The starting design is a nanobody modelled against a putative quinol monooxygenase from Ilumatobacter, with CDR3 lying along a target strand, CDR2 resting on a helical patch and CDR1 touching both.

Target: MSKVSVIAKITANEGQRSDMIAAMGTMMEHVEANEPDTLKYILMEDGQDDDVVWMYEEYTDDEAFQAHGTSDTMKELGAALRPYAAGRPQVIVCNPVRGKGL

Starting design: QVQLQESGGGLVMTGGSLRLSCAVSGRSISRTQMAWFRQAPGKEREFVSGMIAVFDLTYSADSVKDRFTISRDKTKNTVYLQMNSLKPEDTAVYYCAASFILRGGENVKPSDFAYWGQGTQVTVSS

Modelled complex:
């Protein structure tokens, strides 16, 4: 099966981006410790829009993506982020084709 | 080119059942958010039921969640809507829609979806 690349945009309420980033810390630690098939899980601040956070993610296959997306930790993250999030995330799912770091 | 084709609509009596199909060609649905919408005469298009295929995660509008079930067949690249206990209020054109941006099941809107079928008519008679 092919790798999965994800680009996700998460928008915080005005003035709450740093709080939202802090709330994501538990998931960042969980992925590092427990998800060997989550190959990349990179939290990024938008360089221009102070309310926006980006995620760059890579998974070995659909099974790895499913395991991450349906985990108990992901459900807890959803609840933890809700006070700070200004709407739904946008999770753009891509099929990597080629490139450095792939 | 991604194409969606609905089928299975028709005339049915109140209390009856229908199963709609949405065959997708041009690309796999495995990494998509799929949804059924409906539009009754004189009304806006409204969300019915949807799924995030890779997660096998489903969600439905409150008005149908006890009667309608969305599912898929991975081998046929096809999404289904099983409609039971049909009411005259369910009369509408039913549309299948797809997106490669996953947004989840809250506040699902037609503008979330890039690809649409032509629709299939469901008519529930008393």
């Amino acid at each position: 099966m092919s790798k999965v690349s994800v680009i996700a945009k998460i928008t915080a309420n005005e003035g709450q981006r740093s709080d939202m980033i802090a709330a994501m810390g538990t998931m960042m630690e969980h992925v590092e410790a427990n998800e060997p098939d989550t190959l990349k899980y990179i939290l990024m601040e938008d360089g221009q829009d102070d309310d926006v956070v980006w995620m760059y993610e890579e998974y070995t296959d659909d099974e790895a993506f499913q395991a991450h997306g349906t985990s108990d930790t992901m459900k807890e993250l959803g609840a933890a982020l809700r006070p700070y999030a200004a709407g739904r995330p946008q999770v753009i799912v891509c099929n990597p084709v080629r490139g450095k770091g792939l | 080119q991604v194409q969606l084709q609905e089928s299975g609509g028709g005339l049915v009596m109140t209390g009856g059942s229908l199963r709609l199909s949405c065959a997708v060609s041009g690309r796999s649905i495995s990494r998509t958010q799929m949804a059924w919408f409906r539009q009754a005469p004189g009304k806006e298009r409204e969300f019915v039921s949807g799924m995030i295929a890779v997660f096998d995660l489903t969600y439905s509008a409150d008005s149908v969640k006890d009667r309608f079930t969305i599912s898929r067949d991975k081998t046929k690249n096809t999404v289904y809507l099983q409609m039971n206990s049909l009411k005259p209020e369910d009369t509408a054109v039913y549309y299948c829609a797809a997106s490669f941006i996953l947004r989840g099941g809250e506040n699902v809107k037609p503008s979330d979806f890039a690809y649409w079928g032509q629709g299939t008519q469901v008519t529930v008679s008393s």

Numbering runs sequentially along each chain, without an antibody scheme. The binder's Arg31 forms a salt bridge with target Asp62, and its Val54 and Phe55 lean on target Phe65. Binder Leu102 pairs backbones with target Val91, while binder Asp112 forms a salt bridge with target Arg88. All structures here are predicted, and every binding outcome is computed from them rather than measured.

Problem: Is S30L+G104L an upgrade over the starting design?

Solution: Yes, it is a predicted upgrade and becomes the current lead. Binder Ser30 only grazes target Asp62, whereas leucine lies against both Asp62 and Gln66. Binder Leu104 adds packing and a backbone hydrogen bond with target Pro89, where glycine has no lasting contact. Both leucines plausibly cover more surface, but their contributions cannot be separated.

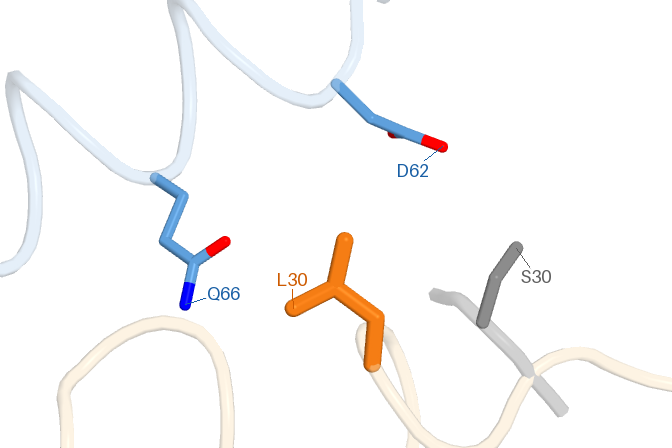
S30L beside target Asp62 and Gln66, with the old side chain gray, the new one orange and target residues blue. In every panel, a dashed line is a polar contact in that particular model; only those that persist from model to model count as bonds in the text.

Problem: Does F100R+L102F improve binding, or is it a liability?

Solution: It is a large predicted liability. Binder Phe102 keeps the backbone bond to target Val91 and reaches Val93, while binder position 100 stays peripheral. Binder Leu30 and Ile101 lose their packing on target Asp62 and Gln90, respectively, so the new side chains may disturb the overall fit.

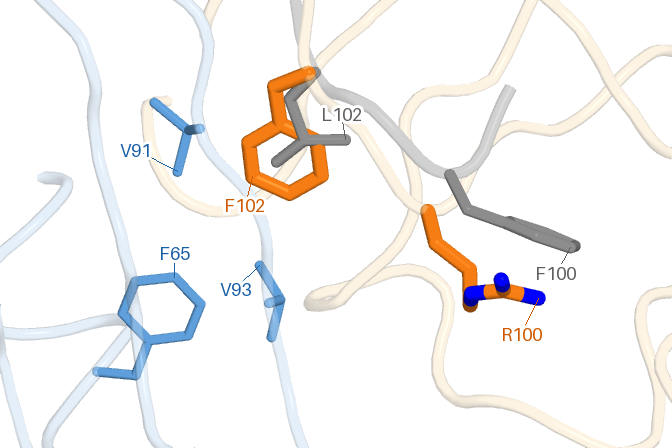
F100R+L102F near target Phe65, Val91 and Val93.

Problem: If D56E+D112Q were built, would it beat the current lead?

Solution: Probably not; it is predicted to fall far short. The longer binder Glu56 reaches target Thr70, but neutral Gln112 gives up the binder's salt bridge to target Arg88. That lost charge pair is a likely cause, though this step does not isolate it.

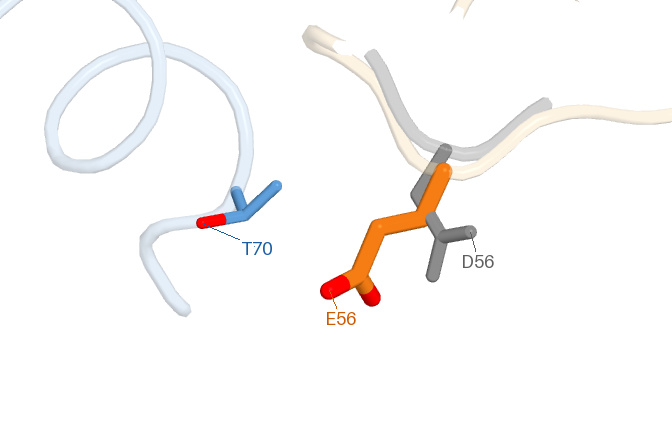
D56E beside target Thr70.

Problem: Can we order L102M+E106P without worrying about losing binding?

Solution: Yes, predicted binding improves, and both edits carry forward. Binder Met102 holds target Val91 just as leucine does, and binder position 106 has no steady contact before or after. Elsewhere, binder Phe55 gains target Met74. Flexible methionine may settle better, or proline may stiffen the loop; the contacts leave this open.

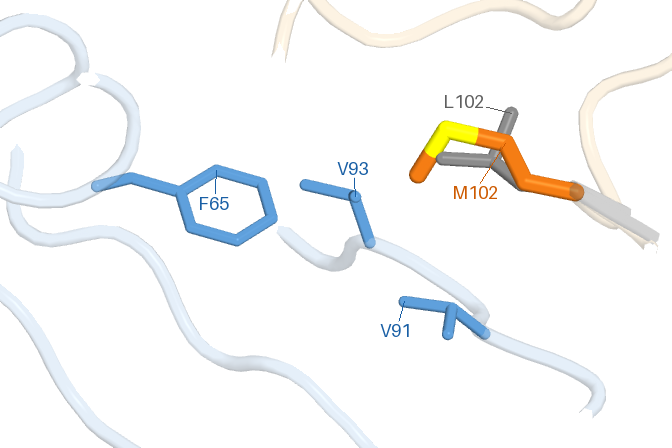
L102M near target Phe65, Val91 and Val93.

Problem: Is M102E+R103I+N107D an upgrade over the current lead?

Solution: No, it is a steep predicted downgrade, with no reliable pose to inspect. In the lead, binder Met102 lies on target Val91, and binder Arg103 and Asn107 engage target Arg88. Placing a carboxylate against nonpolar valine is one plausible cost.

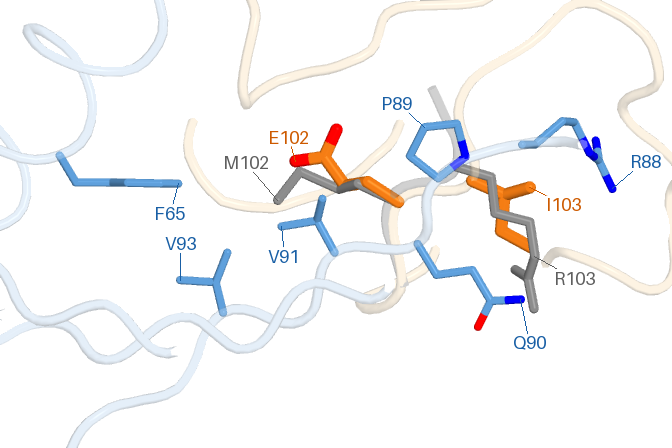
M102E+R103I with target Phe65, Arg88, Gln90 and Val91.

Problem: Does L30A+A53L+F55W help binding, or is it a liability?

Solution: It is a major liability in the prediction. Binder Ala30 loses leucine's contacts with target Asp62 and Gln66, and binder Leu53 finds no steady partner. Binder Trp55 lies along target Phe65, Gln66, Gly69 and Thr70 but leaves Met74 and Val91, perhaps because its double ring cannot fit where phenylalanine does.

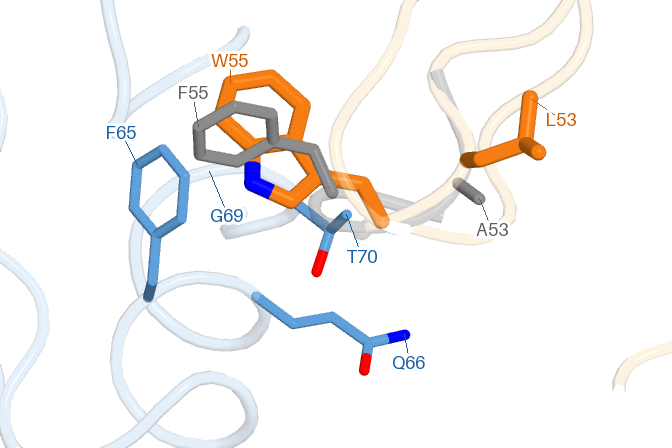
A53L+F55W near target Phe65, Gln66, Gly69 and Thr70, with the old binder laid onto the new pose.

Problem: Assuming F55Y+F100N were built, would it outbind the current lead?

Solution: Probably not; they are predicted to be about even, so the lead stays. Binder Tyr55 keeps target Gly69 and Met74 and trades Val91 for Phe65, suggesting that a similar ring serves equally well. Binder Asn100, like phenylalanine, only brushes target Val91 and Ile92.

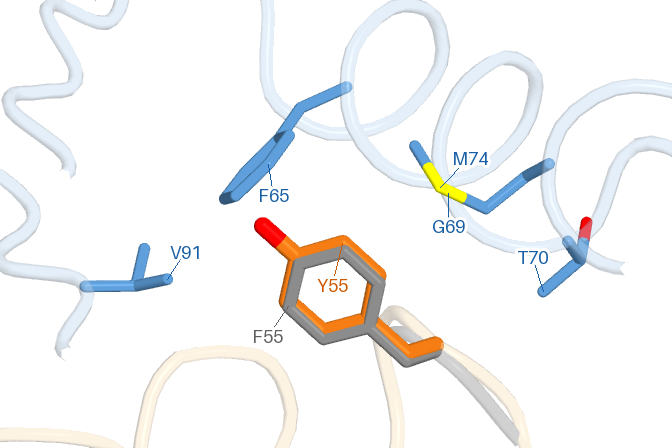
F55Y among target Phe65, Gly69, Thr70, Met74 and Val91.

Problem: Can we order F100A+D112G and expect to keep binding?

Solution: No, predicted binding drops sharply. Binder position 100 remains marginal, while binder Gly112 has no side chain to pair with target Arg88. The parallel with the D112Q step points toward the missing salt bridge.

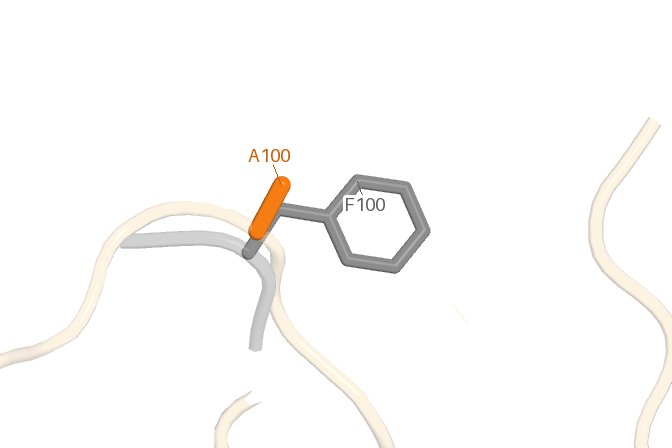
F100A, with no target residue close enough to draw.

Problem: Is L30N+L104S an upgrade for binding?

Solution: No, it is a large computed downgrade, and the binder cannot be placed with confidence. The two binder leucines cover target Asp62, Gln66 and Pro89 in the lead. Smaller, polar side chains probably replace that packing poorly.

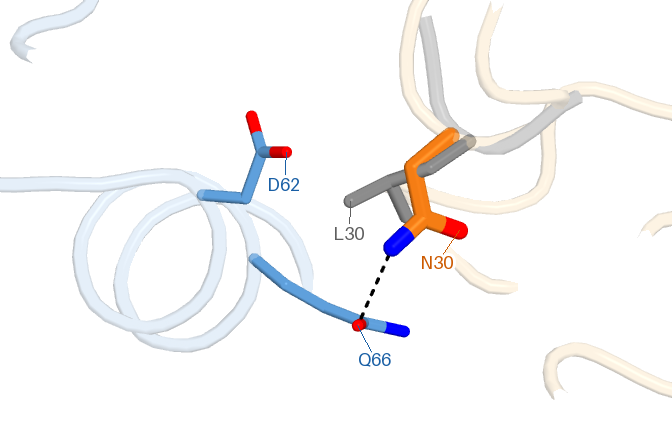
L30N with target Asp62 and Gln66.

Problem: Does V54L+L104I improve binding, or is it a liability?

Solution: It is a predicted liability, despite local gains. Binder Leu54 adds a backbone hydrogen bond to target Gln66, and binder Ile104 keeps target Pro89 while reaching Val91. However, binder Leu30 comes away from target Asp62 and Gln66, possibly crowded out by the larger Leu54.

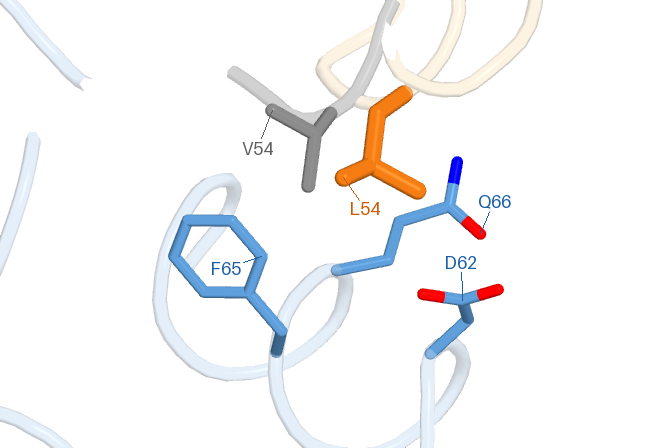
V54L near target Asp62, Phe65 and Gln66.

Problem: Would R31N+F55H+R103N, once built, beat the current lead?

Solution: Probably not; it is modelled as far weaker, with no trustworthy pose. Three interactions are put at risk together: binder Arg31's salt bridge to target Asp62, binder Phe55's nonpolar packing on target Met74 and Val91, and binder Arg103's contact with target Arg88. The blame cannot be divided.

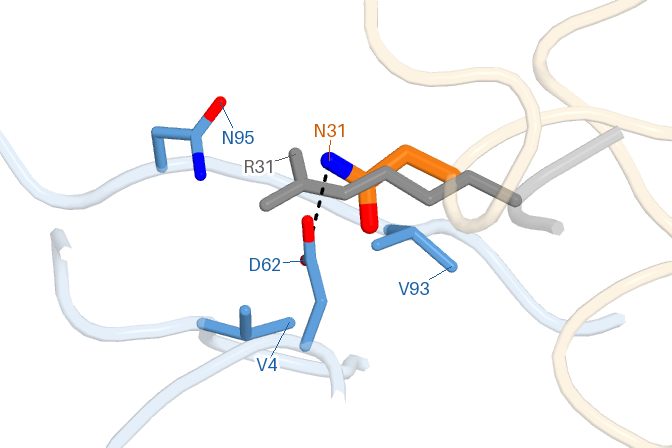
R31N with target Val4, Asp62, Val93 and Asn95.

Problem: Can we order V54I+I101L+R103H without risking binding?

Solution: No, binding is expected to fall steeply. Binder Ile54 keeps valine's partners and binder His103 gains a hydrogen bond to target Gln90, but binder Leu101 loses target Ile92. Binder Phe55 also slips off target Met74 and Val91. Apparently, relieving the like-charge pairing with target Arg88 does not make up for poorer packing.

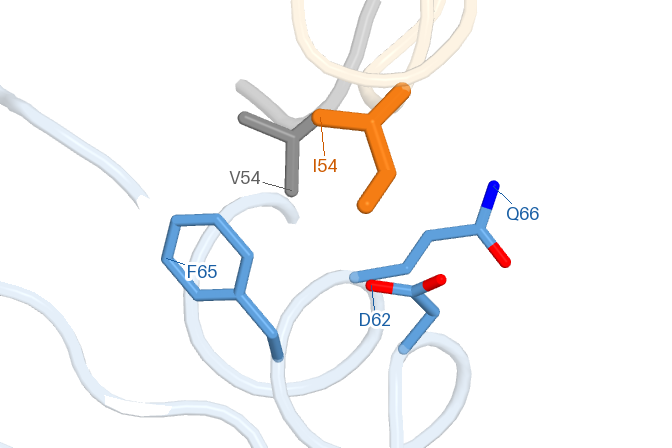
V54I near target Asp62, Phe65 and Gln66.

Problem: Is G105P+N107K an upgrade over the current lead?

Solution: No, it is a severe predicted downgrade, and the pose is uncertain. In the lead, binder Gly105 skims target Arg88, with which binder Asn107 makes a backbone hydrogen bond. Proline may forbid a bend that glycine allows, and lysine may be repelled by that arginine.

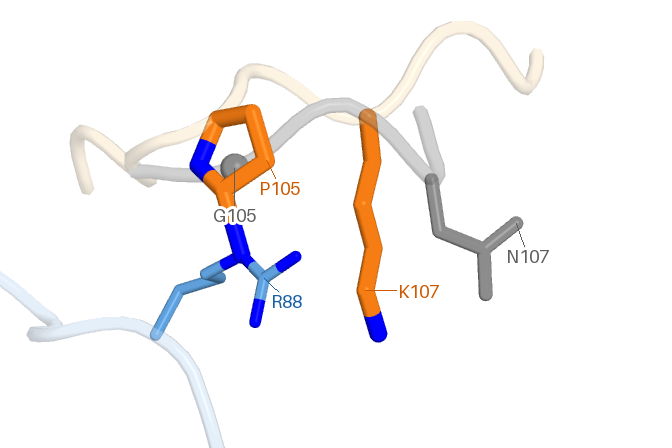
G105P+N107K with target Arg88.

Problem: Does R103G+L104F strengthen binding, or is it a liability?

Solution: It is a heavy computed liability. Binder Gly103 scarcely reaches target Arg88, and binder Phe104 loses both the packing and the backbone bond with target Pro89. Binder Asn107 and Asp112 also let go of Arg88, suggesting that this stretch of CDR3 has shifted.

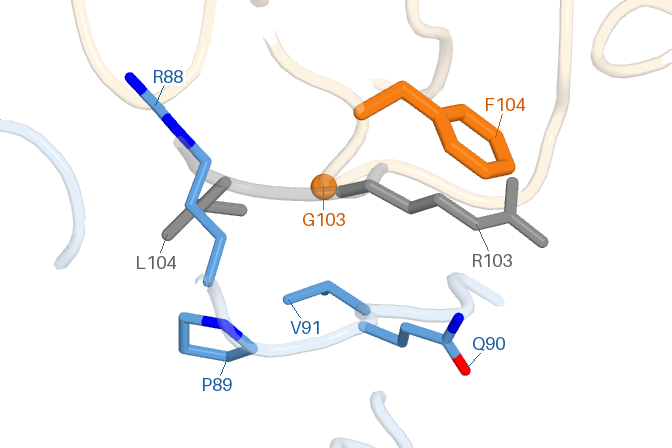
R103G+L104F near target Arg88, Pro89, Gln90 and Val91.

Problem: If R31H+F55Y+F100N were built, would it beat the current lead?

Solution: Most likely, yes; predicted binding improves, and all three edits carry forward. Binder His31 replaces the salt bridge to target Asp62 with a hydrogen bond and packing, keeping target Val93 but giving up Val4 and Asn95. Binder Tyr55 adds target Phe65, binder Asn100 stays peripheral, and binder Arg27 gains a hydrogen bond to the backbone of target Val93. Because F55Y+F100N alone is neutral, R31H appears to make the difference in this combination, perhaps because its compact ring can pack and hydrogen-bond at once.

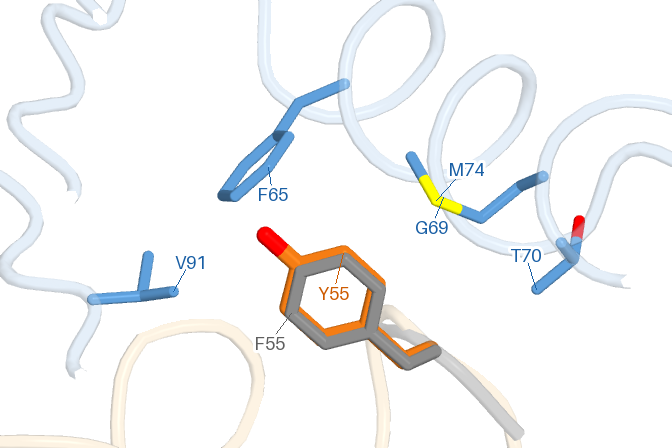
F55Y among target Phe65, Gly69, Thr70, Met74 and Val91.

Problem: Can we order D56F+L104Y+G105K without fear of losing binding?

Solution: No, predicted binding drops greatly, and no dependable pose emerges. In the lead, binder Leu104 bonds to the backbone of target Pro89 and now rests on Val91, while binder Asp56 and Gly105 only graze target Thr70 and Arg88, respectively. Tyrosine may be too bulky, as phenylalanine may be in the L104F step, and lysine brings another positive charge near Arg88.

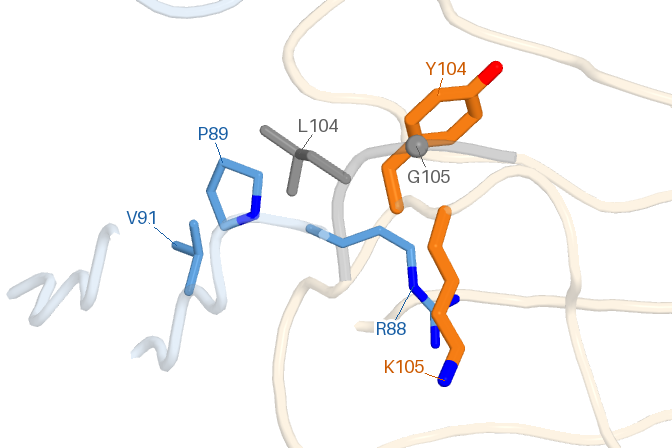
L104Y+G105K near target Arg88, Pro89 and Val91, with the variant laid onto the earlier design's pose.

Problem: Is N100L+D112Y an upgrade over the current lead?

Solution: No, it is a predicted downgrade. Binder position 100 still hardly meets the target. Binder Tyr112 exchanges the salt bridge with target Arg88 for a hydrogen bond and packing. That partial replacement may explain why the loss is milder than in the steps with glutamine or glycine there.

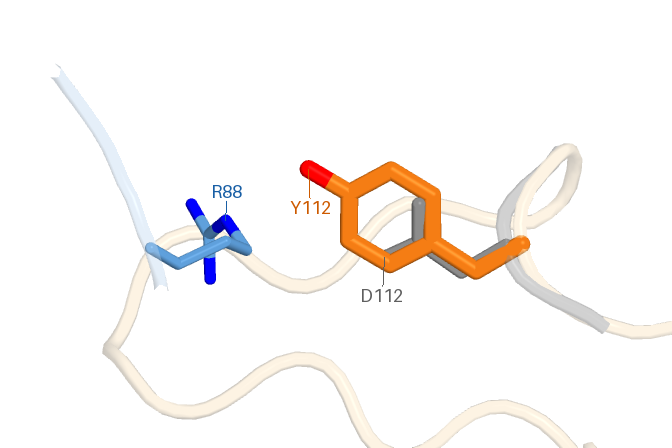
D112Y beside target Arg88.

The best design overall carries S30L+R31H+F55Y+F100N+L102M+G104L+E106P. It is predicted to bind far better than the start, with a confidently modelled interface.

Final design: QVQLQESGGGLVMTGGSLRLSCAVSGRSILHTQMAWFRQAPGKEREFVSGMIAVYDLTYSADSVKDRFTISRDKTKNTVYLQMNSLKPEDTAVYYCAASNIMRLGPNVKPSDFAYWGQGTQVTVSS

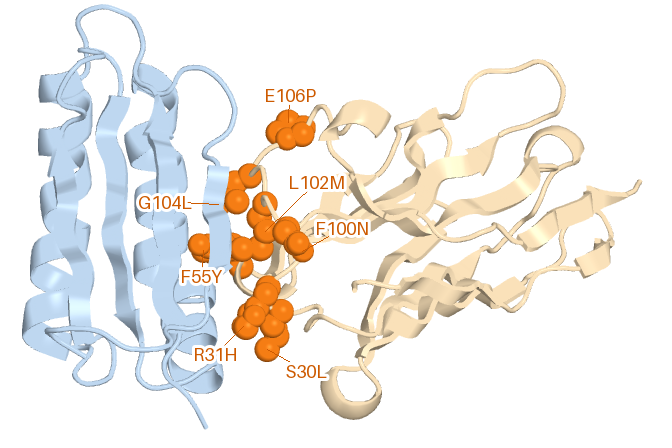
The final complex, with the target pale blue, the binder pale orange and side chains that differ from the start as orange spheres.

So what does this target want? Along its strand, the predictions favor binder Ile101 against target Gln90 and Ile92, and nonpolar, nonaromatic binder Met102 and Leu104, whose backbones pair with target Val91 and Pro89. Target Arg88 is best served by a negative charge at binder position 112, with binder Arg103, Gly105 and Asn107 retained around it.

On the helical side, the predictions favor binder Leu30 and His31 against target Asp62, a small valine at binder position 54, and phenylalanine or tyrosine at 55 reaching target Met74. Binder position 100 makes little direct contact. Since the edits come in groups, the warnings are inferences: avoid shrinking binder Leu30, enlarging Val54, putting tryptophan at 55 or aromatic rings at 102 and 104, removing the charge at 112, and adding lysine near target Arg88.